Interviewer: The target is the Saccharomyces TPR repeat-containing protein associated with Hsp90: MSQFEKQKEQGNSLFKQGLYREAVHCYDQLITAQPQNPVGYSNKAMALIKLGEYTQAIQMCQQGLRYTSTAEHVAIRSKLQYRLELAQGAVGSVQIPVVEVDELPEGYDRS

The starting design is an 86-residue minibinder: SGPDEIVIYRPRKRPMIVAVIRRGGKELLIYAHLQKDGRWKAEKVIDSDGRELSKDEAIVAILEHRSIYQVENPIMASVLDSALLQ

This is the structural model for those sequences.
């Protein structure tokens, strides 16, 4: 496992624990190590949104999007675009009901 | 395809959900499982043709329907966070 991957996984562990500021520090190290890799920007933006630091999150999304122009980056470009829209307050929501069941309806049990 | 349906089914005895997004003759099924840390993770995503999507295809498909998702719904918020986490 590369040092970049180890640092990314450490940041993700901190994020999962709700330690968002600490996660930002780890993600900053990703950006420093590979400034043209959109992953650091995407993960940092995610943590910044959790912290309510929307201006900084927007800046990270915009910087990360610069490195997502190829077909192999479609998934991470979608993540960055969503996070940009979320930080700008442009994401709407519709309530989706949760139905508790004893068994999944016919056709949905495709484990 | 069946009638429009936008719902999360949660079996009482299994640590999983199926999010069904069916409208306009298109269908996306998101199978997410409850992780030991309490987060929900999408582990299988099936499109209208019954095909299981690759990880990258699943991320794109999940996010194409972002206007439907309840950001404040804790299960789907957790699924989105897990899908967005690199």
């Amino acid at each position: 496992m590369s040092q970049f991957e180890k640092q990314k996984e450490q940041g993700n562990s901190l994020f999962k624990q709700g330690l968002y500021r600490e996660a930002v520090h780890c993600y900053d190290q990703l950006i420093t190590a590979q400034p043209q890799n959109p992953v650091g920007y995407s993960n940092k933006a995610m943590a910044l949104i959790k912290l309510g630091e929307y201006t900084q999150a927007i800046q990270m999304c915009q910087q990360g999007l610069r490195y997502t122009s190829t077909a192999e980056h479609v998934a991470i470009r979608s993540k960055l675009q969503y996070r940009l829209e979320l930080a700008q307050g442009a994401v709407g929501s519709v309530q989706i009901p949760v139905v508790e069941v004893d068994e999944l309806p016919e056709g949905y049990d495709r484990s | 395809s069946g009638p429009d349906e936008i719902v999360i089914y949660r079996p009482r005895k299994r640590p999983m959900i199926v999010a069904v997004i069916r409208r306009g003759g298109k269908e996306l099924l998101i199978y997410a499982h409850l992780q030991k840390d309490g987060r929900w993770k999408a582990e299988k995503v099936i499109d209208s043709d019954g095909r299981e999507l690759s990880k990258d295809e699943a991320i794109v498909a999940i996010l194409e329907h972002r206007s439907i998702y309840q950001v404040e719904n804790p299960i789907m918020a957790s699924v989105l966070d897990s899908a967005l986490l690199q």

Where do they meet?

Designer: All structures and binding effects here are predictions and may be mistaken. The binder's first strand pairs with the target's extended tail from P97 to V101, and its sheet supports target L104, Y108 and R110. Its first helix lies against target A75, K79 and Y82, while its last residues sit among the target's helices, near F15, N43 and M46.

Interviewer: Would ordering Q to E at position 70 give me a better binder?

Designer: No, a worse one is predicted. Binder Q70 sits in a loop, grazing target S93 and V94. With glutamate, the complex cannot be modelled reliably, so contacts cannot explain the loss.

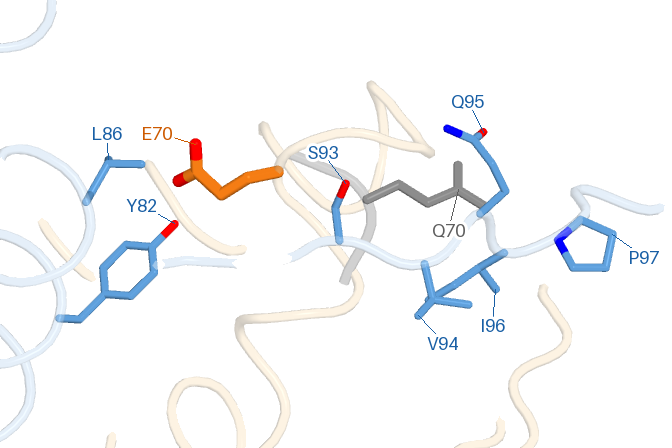
Q to E at position 70 is overlaid on the earlier pose, with the old side chain gray, the new one orange and target residues, including S93 and V94, blue. These views use one predicted model apiece and draw its polar contacts as dashes; the description keeps to bonds found in a majority of the models.

Interviewer: Would R to K at position 12, Y to E at 31 and Q to E at 70 together outcompete the start?

Designer: No, that design is expected to lose. Binder R12 forms salt bridges with target E100 and D102, and binder Y31 rests against target Y108 and R110. The variant's placement is uncertain, and since E70 hurts alone, the other substitutions cannot be judged.

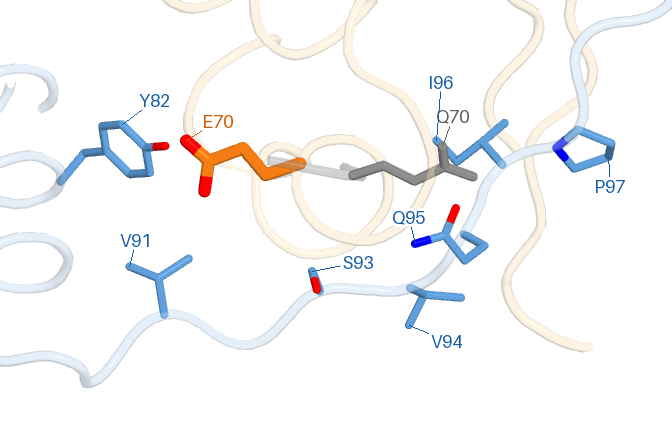
Q to E at position 70 is overlaid on the earlier pose near target V91, S93 and V94.

Interviewer: Does S to K at position 67 help or hurt?

Designer: It hurts, in the prediction. This loop serine only brushes target G92, S93 and V94. Lysine yields no dependable arrangement of the complex, leaving the cause unclear.

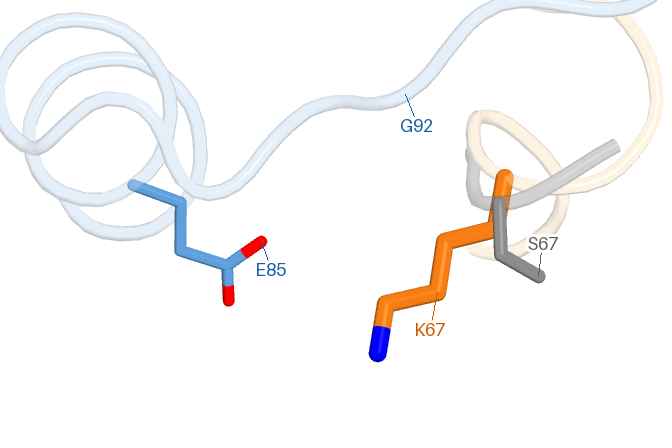
S to K at position 67 is shown near target E85 and G92.

Interviewer: With A to S at position 83, does the binder become less sticky?

Designer: No, it is modelled as equally sticky. This second-helix residue loses its backbone hydrogen bond to target K79, while contacts appear elsewhere with target I96 and V98, perhaps compensating. The start remains the best design so far.

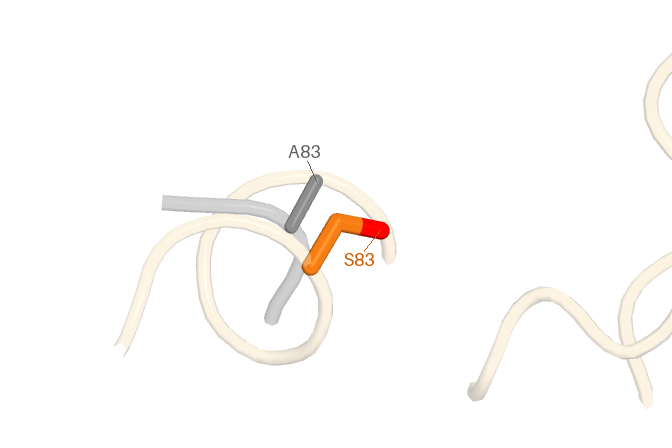
A to S at position 83 is shown with no target residue close enough to draw.

Interviewer: What is the net effect of I to G at position 68?

Designer: A large predicted gain in binding. Isoleucine leans on target I96, whereas glycine makes a backbone-to-backbone hydrogen bond with target G92, and neighbouring binder Y69 now meets target V94. Glycine's flexibility may let the loop settle along the start of the tail. This becomes the best design so far.

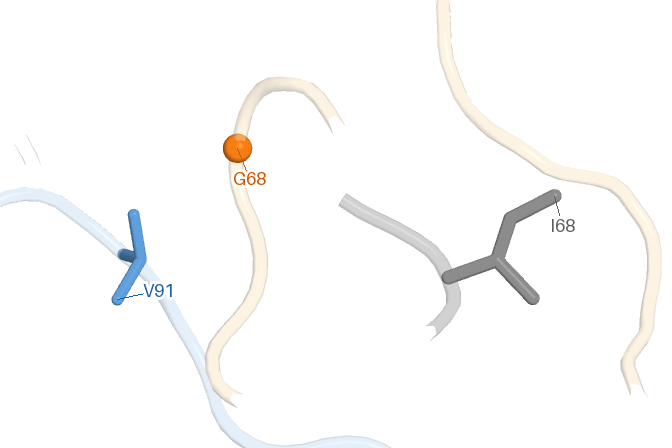
I to G at position 68 is shown near target V91, with the old binder overlaid on the new pose.

Interviewer: Would adding R to L at position 66 give me a better binder?

Designer: Yes, a far better one is predicted, and it is carried forward. In this background, both side chains only skim target Y82 from the first helix, so direct contact explains little. Binder Y69 gains a backbone hydrogen bond to that tyrosine and contact with target G92, suggesting that leucine helps position the adjoining loop.

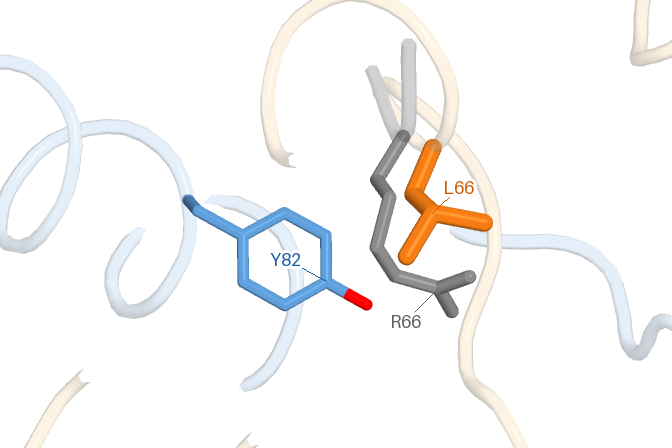
R to L at position 66 is shown beside target Y82.

Interviewer: Would V to Y at position 71 outcompete the best design so far?

Designer: No, it is expected to lose badly. Tyrosine keeps valine's contact with target I96 and adds V94, but binder Q70 loses its hold on target V91 and S93. The bulky ring may push the loop out of its favored fit.

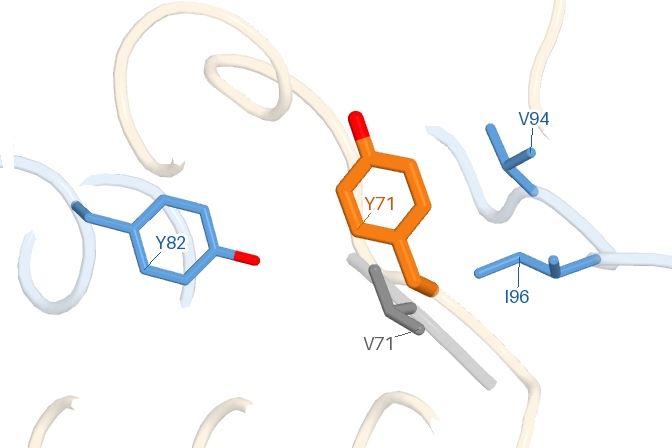
V to Y at position 71 is shown with target Y82, V94 and I96.

Interviewer: Do P to L at position 11, S to K at 67 and Q to R at 70 help or hurt?

Designer: Neither, by the prediction, so they are not kept. Binder L11, on the first strand, touches target E103 as well as L104, while K67 loses serine's hydrogen bond to target E85. Binder R70 preserves glutamine's bonds to target G92 and S93, though not V94. Gains and losses may cancel.

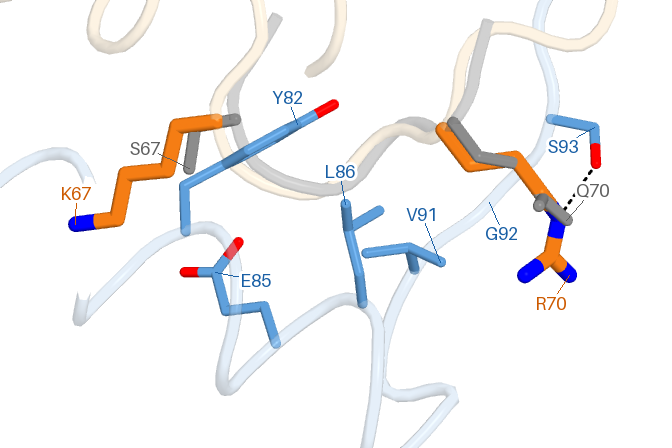
Q to R at position 70 and S to K at 67 are shown with target E85, V91, G92 and S93.

Interviewer: With D to L at position 4, A to I at 83 and Q to D at 86, is the binder less sticky?

Designer: No, it is predicted to be stickier, and all three are carried forward. Binder L4 gains a hydrophobic contact with target V94, where aspartate had no steady partner. Position 83 still only grazes target K79. Terminal D86 forms a salt bridge with that lysine and a hydrogen bond to target S42. This design alone cannot divide the credit.

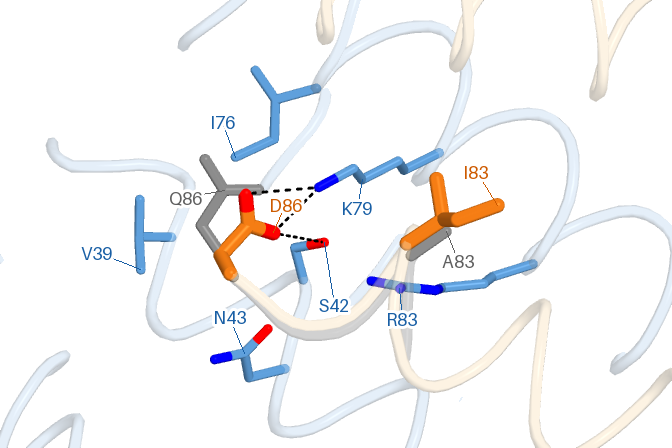
Q to D at position 86 and A to I at 83 are shown with target S42, N43 and K79.

Interviewer: What is the net effect of R to A at position 10, R to M at 39 and L to K at 84?

Designer: A net loss in computed binding. Binder A10 keeps the backbone pairing with target V99 and V101. Binder M39 removes a like-charge encounter with target K16, but also the packing there. Binder K84 loses leucine's packing against target K79 and its backbone bond to R83. Lysine may suit those positive neighbours poorly, though its effect is not isolated.

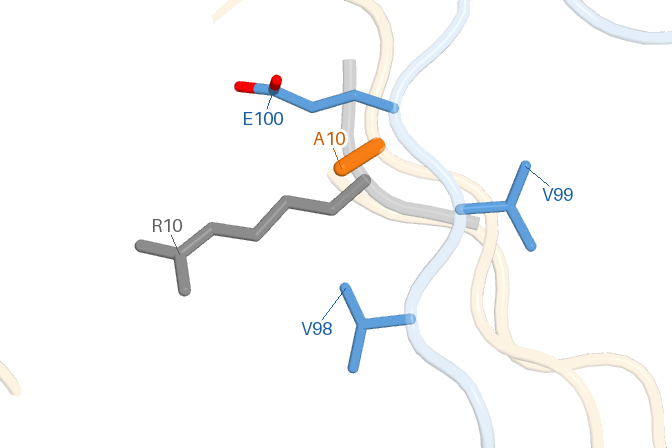
R to A at position 10 is shown with target V98, V99 and E100.

Interviewer: Would ordering Y to F at position 9 give me a better binder?

Designer: No, an equivalent one is predicted, so tyrosine stays. Both rings reach from the first strand to target V99, P105 and Y108, suggesting that the hydroxyl adds little.

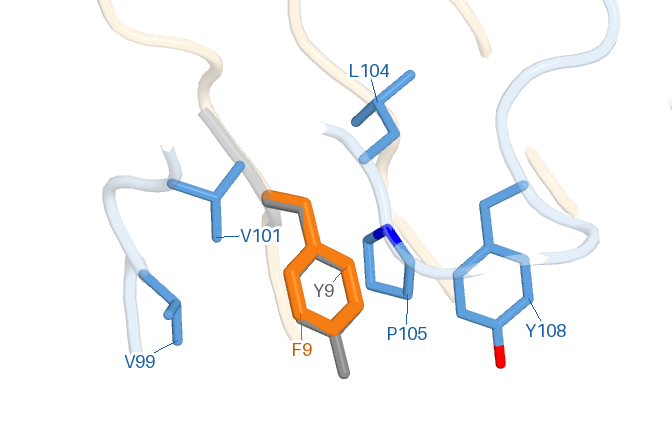
Y to F at position 9 is shown with target V99, P105 and Y108.

Interviewer: Would L to Y at position 4, R to Y at 39 and L to P at 63 outcompete the best design so far?

Designer: No, that design is expected to lose heavily. The tyrosines retain contact with target V94 and K16, respectively. Binder L63 nestles against target S78, K79 and Y82, but proline reaches only Y82, and binder V60 loses target V74 and A75. Proline distorting the first helix is a plausible cause, though three residues change together.

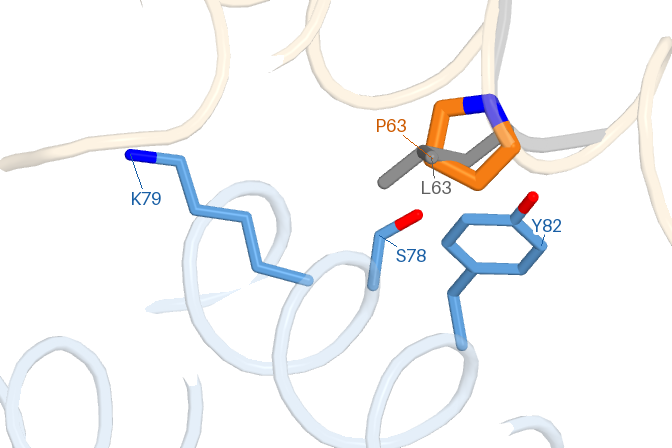
L to P at position 63 is shown with target S78, K79 and Y82.

Interviewer: Does D to Q at position 86 help or hurt?

Designer: Neither, as modelled, and aspartate stays. Glutamine keeps the backbone bond to target K8 but loses the bonds to S42 and N43 and the K79 salt bridge. The contacts do not explain the tie, which suggests that the earlier gain owes more to binder L4, I83 or both.

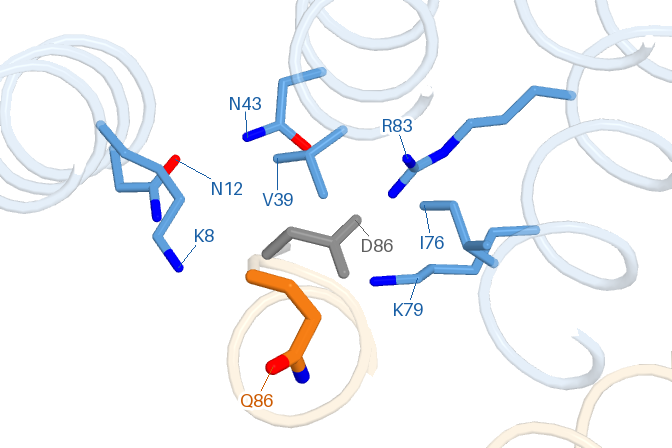
D to Q at position 86 is shown with target K8, N43 and K79.

Interviewer: With Y to W at position 31, L to Y at 66 and G to F at 68, does the binder become less sticky?

Designer: Yes, less sticky in the prediction. On the third strand, W31 keeps target R110 and adds D109, but loses both packing and a hydrogen bond with Y108. Binder Y66 still meets target Y82, and F68 retains glycine's backbone bonds to target E85 and G92. Losing target Y108 may matter, as may crowding in the loop, but neither is isolated.

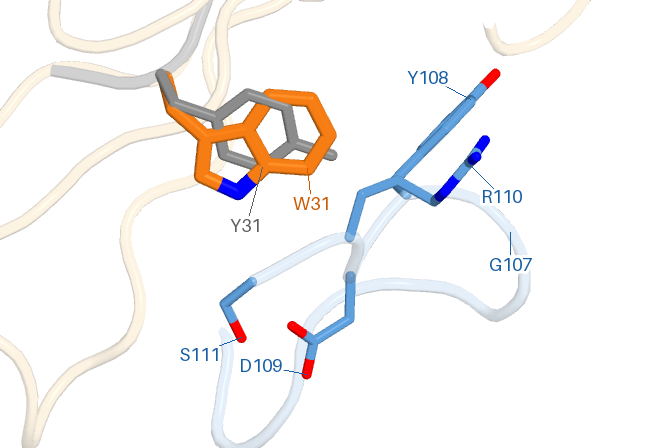
Y to W at position 31 is shown with target Y108, D109 and R110.

Interviewer: What is the net effect of I to D at position 46?

Designer: No net effect is predicted, so isoleucine stays. It rests against target R110 from the fourth strand, whereas aspartate hardly reaches that arginine despite its opposite charge. Binder L29 and D47 pick up contacts with it, possibly making up the difference.

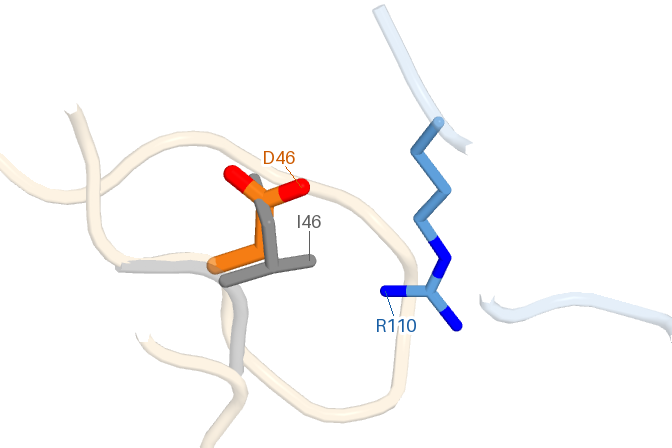
I to D at position 46 is shown beside target R110.

Interviewer: Would ordering I to R at position 8, Y to T at 9 and D to Y at 86 give me a better binder?

Designer: No, a far worse one is predicted. Binder I8 lies against target I96 and V98 and pairs with the tail's backbone, while Y9 covers target V99, P105 and Y108. Neither replacement holds a steady contact, and the binder shifts. Binder Y86 also loses the salt bridge to target K79. Since glutamine loses that bridge without cost, disruption of the first strand seems the likelier cause.

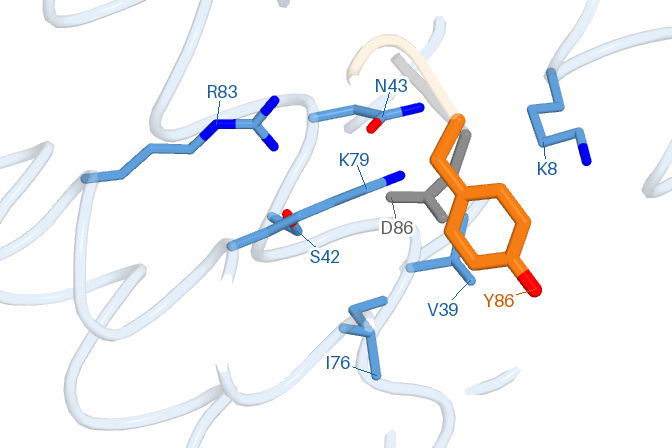
D to Y at position 86 is shown with target V39, N43, I76 and K79.

Interviewer: Would E to D at position 27, I to V at 59 and D to G at 81 outcompete the best design so far?

Designer: Plausibly not; they are modelled as evenly matched, so nothing is kept. The shorter D27 loses a hydrogen bond to target Y108, while binder V59 preserves packing against target A75 and K79. Binder G81 gives up target F15, M46 and the K50 salt bridge. The contacts leave unexplained why this costs so little.

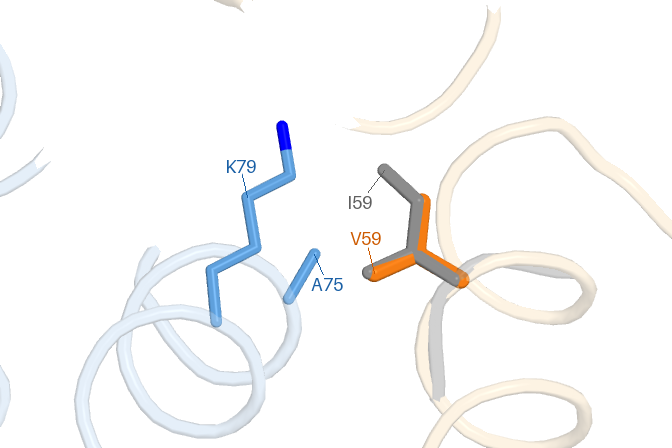
I to V at position 59 is shown with target A75 and K79.

Interviewer: Does Q to P at position 70 help or hurt?

Designer: It is predicted to hurt. Glutamine touches target V91 and hydrogen-bonds to G92 and S93, while proline instead rests against target L86 and A90. Proline has neither a backbone NH nor a polar side chain, and probably reshapes the loop, as binder G68 switches its bond from target G92 to V91.

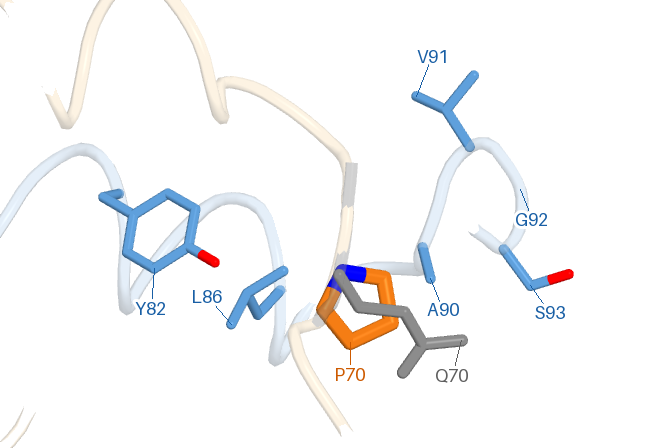
Q to P at position 70 is shown with target L86, A90, G92 and S93.

Interviewer: Which design is best overall?

Designer: The one with D to L at position 4, R to L at 66, I to G at 68, A to I at 83 and Q to D at 86. Its interface is confidently modelled, and it is predicted to bind far better than the start: SGPLEIVIYRPRKRPMIVAVIRRGGKELLIYAHLQKDGRWKAEKVIDSDGRELSKDEAIVAILEHLSGYQVENPIMASVLDSILLD

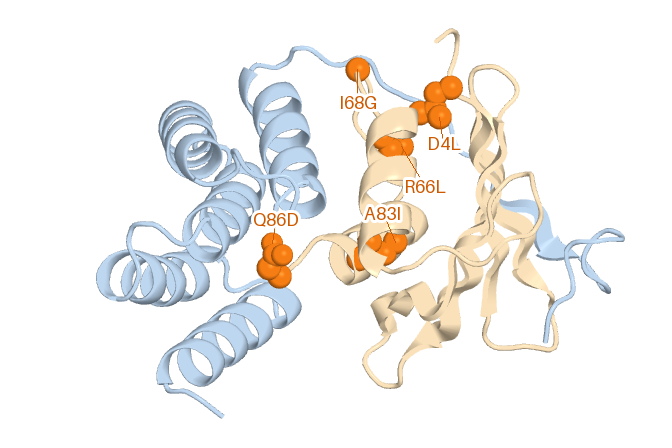
The final complex shows the target in pale blue and the binder in pale orange, with side chains that differ from the start as orange spheres.

Interviewer: What does this target want from a binder?

Designer: The predictions favor a first strand paired with the target's tail, with a hydrophobic side chain at binder position 8 and an aromatic ring, tyrosine or phenylalanine, at 9. They also appear to favor binder Y31 against target Y108, leucine at 4 against target V94, and an intact first helix presenting L63. Much of that evidence comes from combined substitutions.

The clearest predicted gains come from leucine at binder position 66 and glycine at 68, leading into a loop that hydrogen-bonds to target G92 and S93. Glutamine suits position 70, where arginine also seems tolerated, and compact valine suits 71. Binder position 46 is more forgiving, and the salt bridges from 81 and 86 look dispensable.

The predictions argue against proline at binder position 70, glutamate there in the starting background, and tyrosine at 71. Less directly, they disfavor proline at 63, lysine at 84, and charged or small polar side chains at 8 and 9.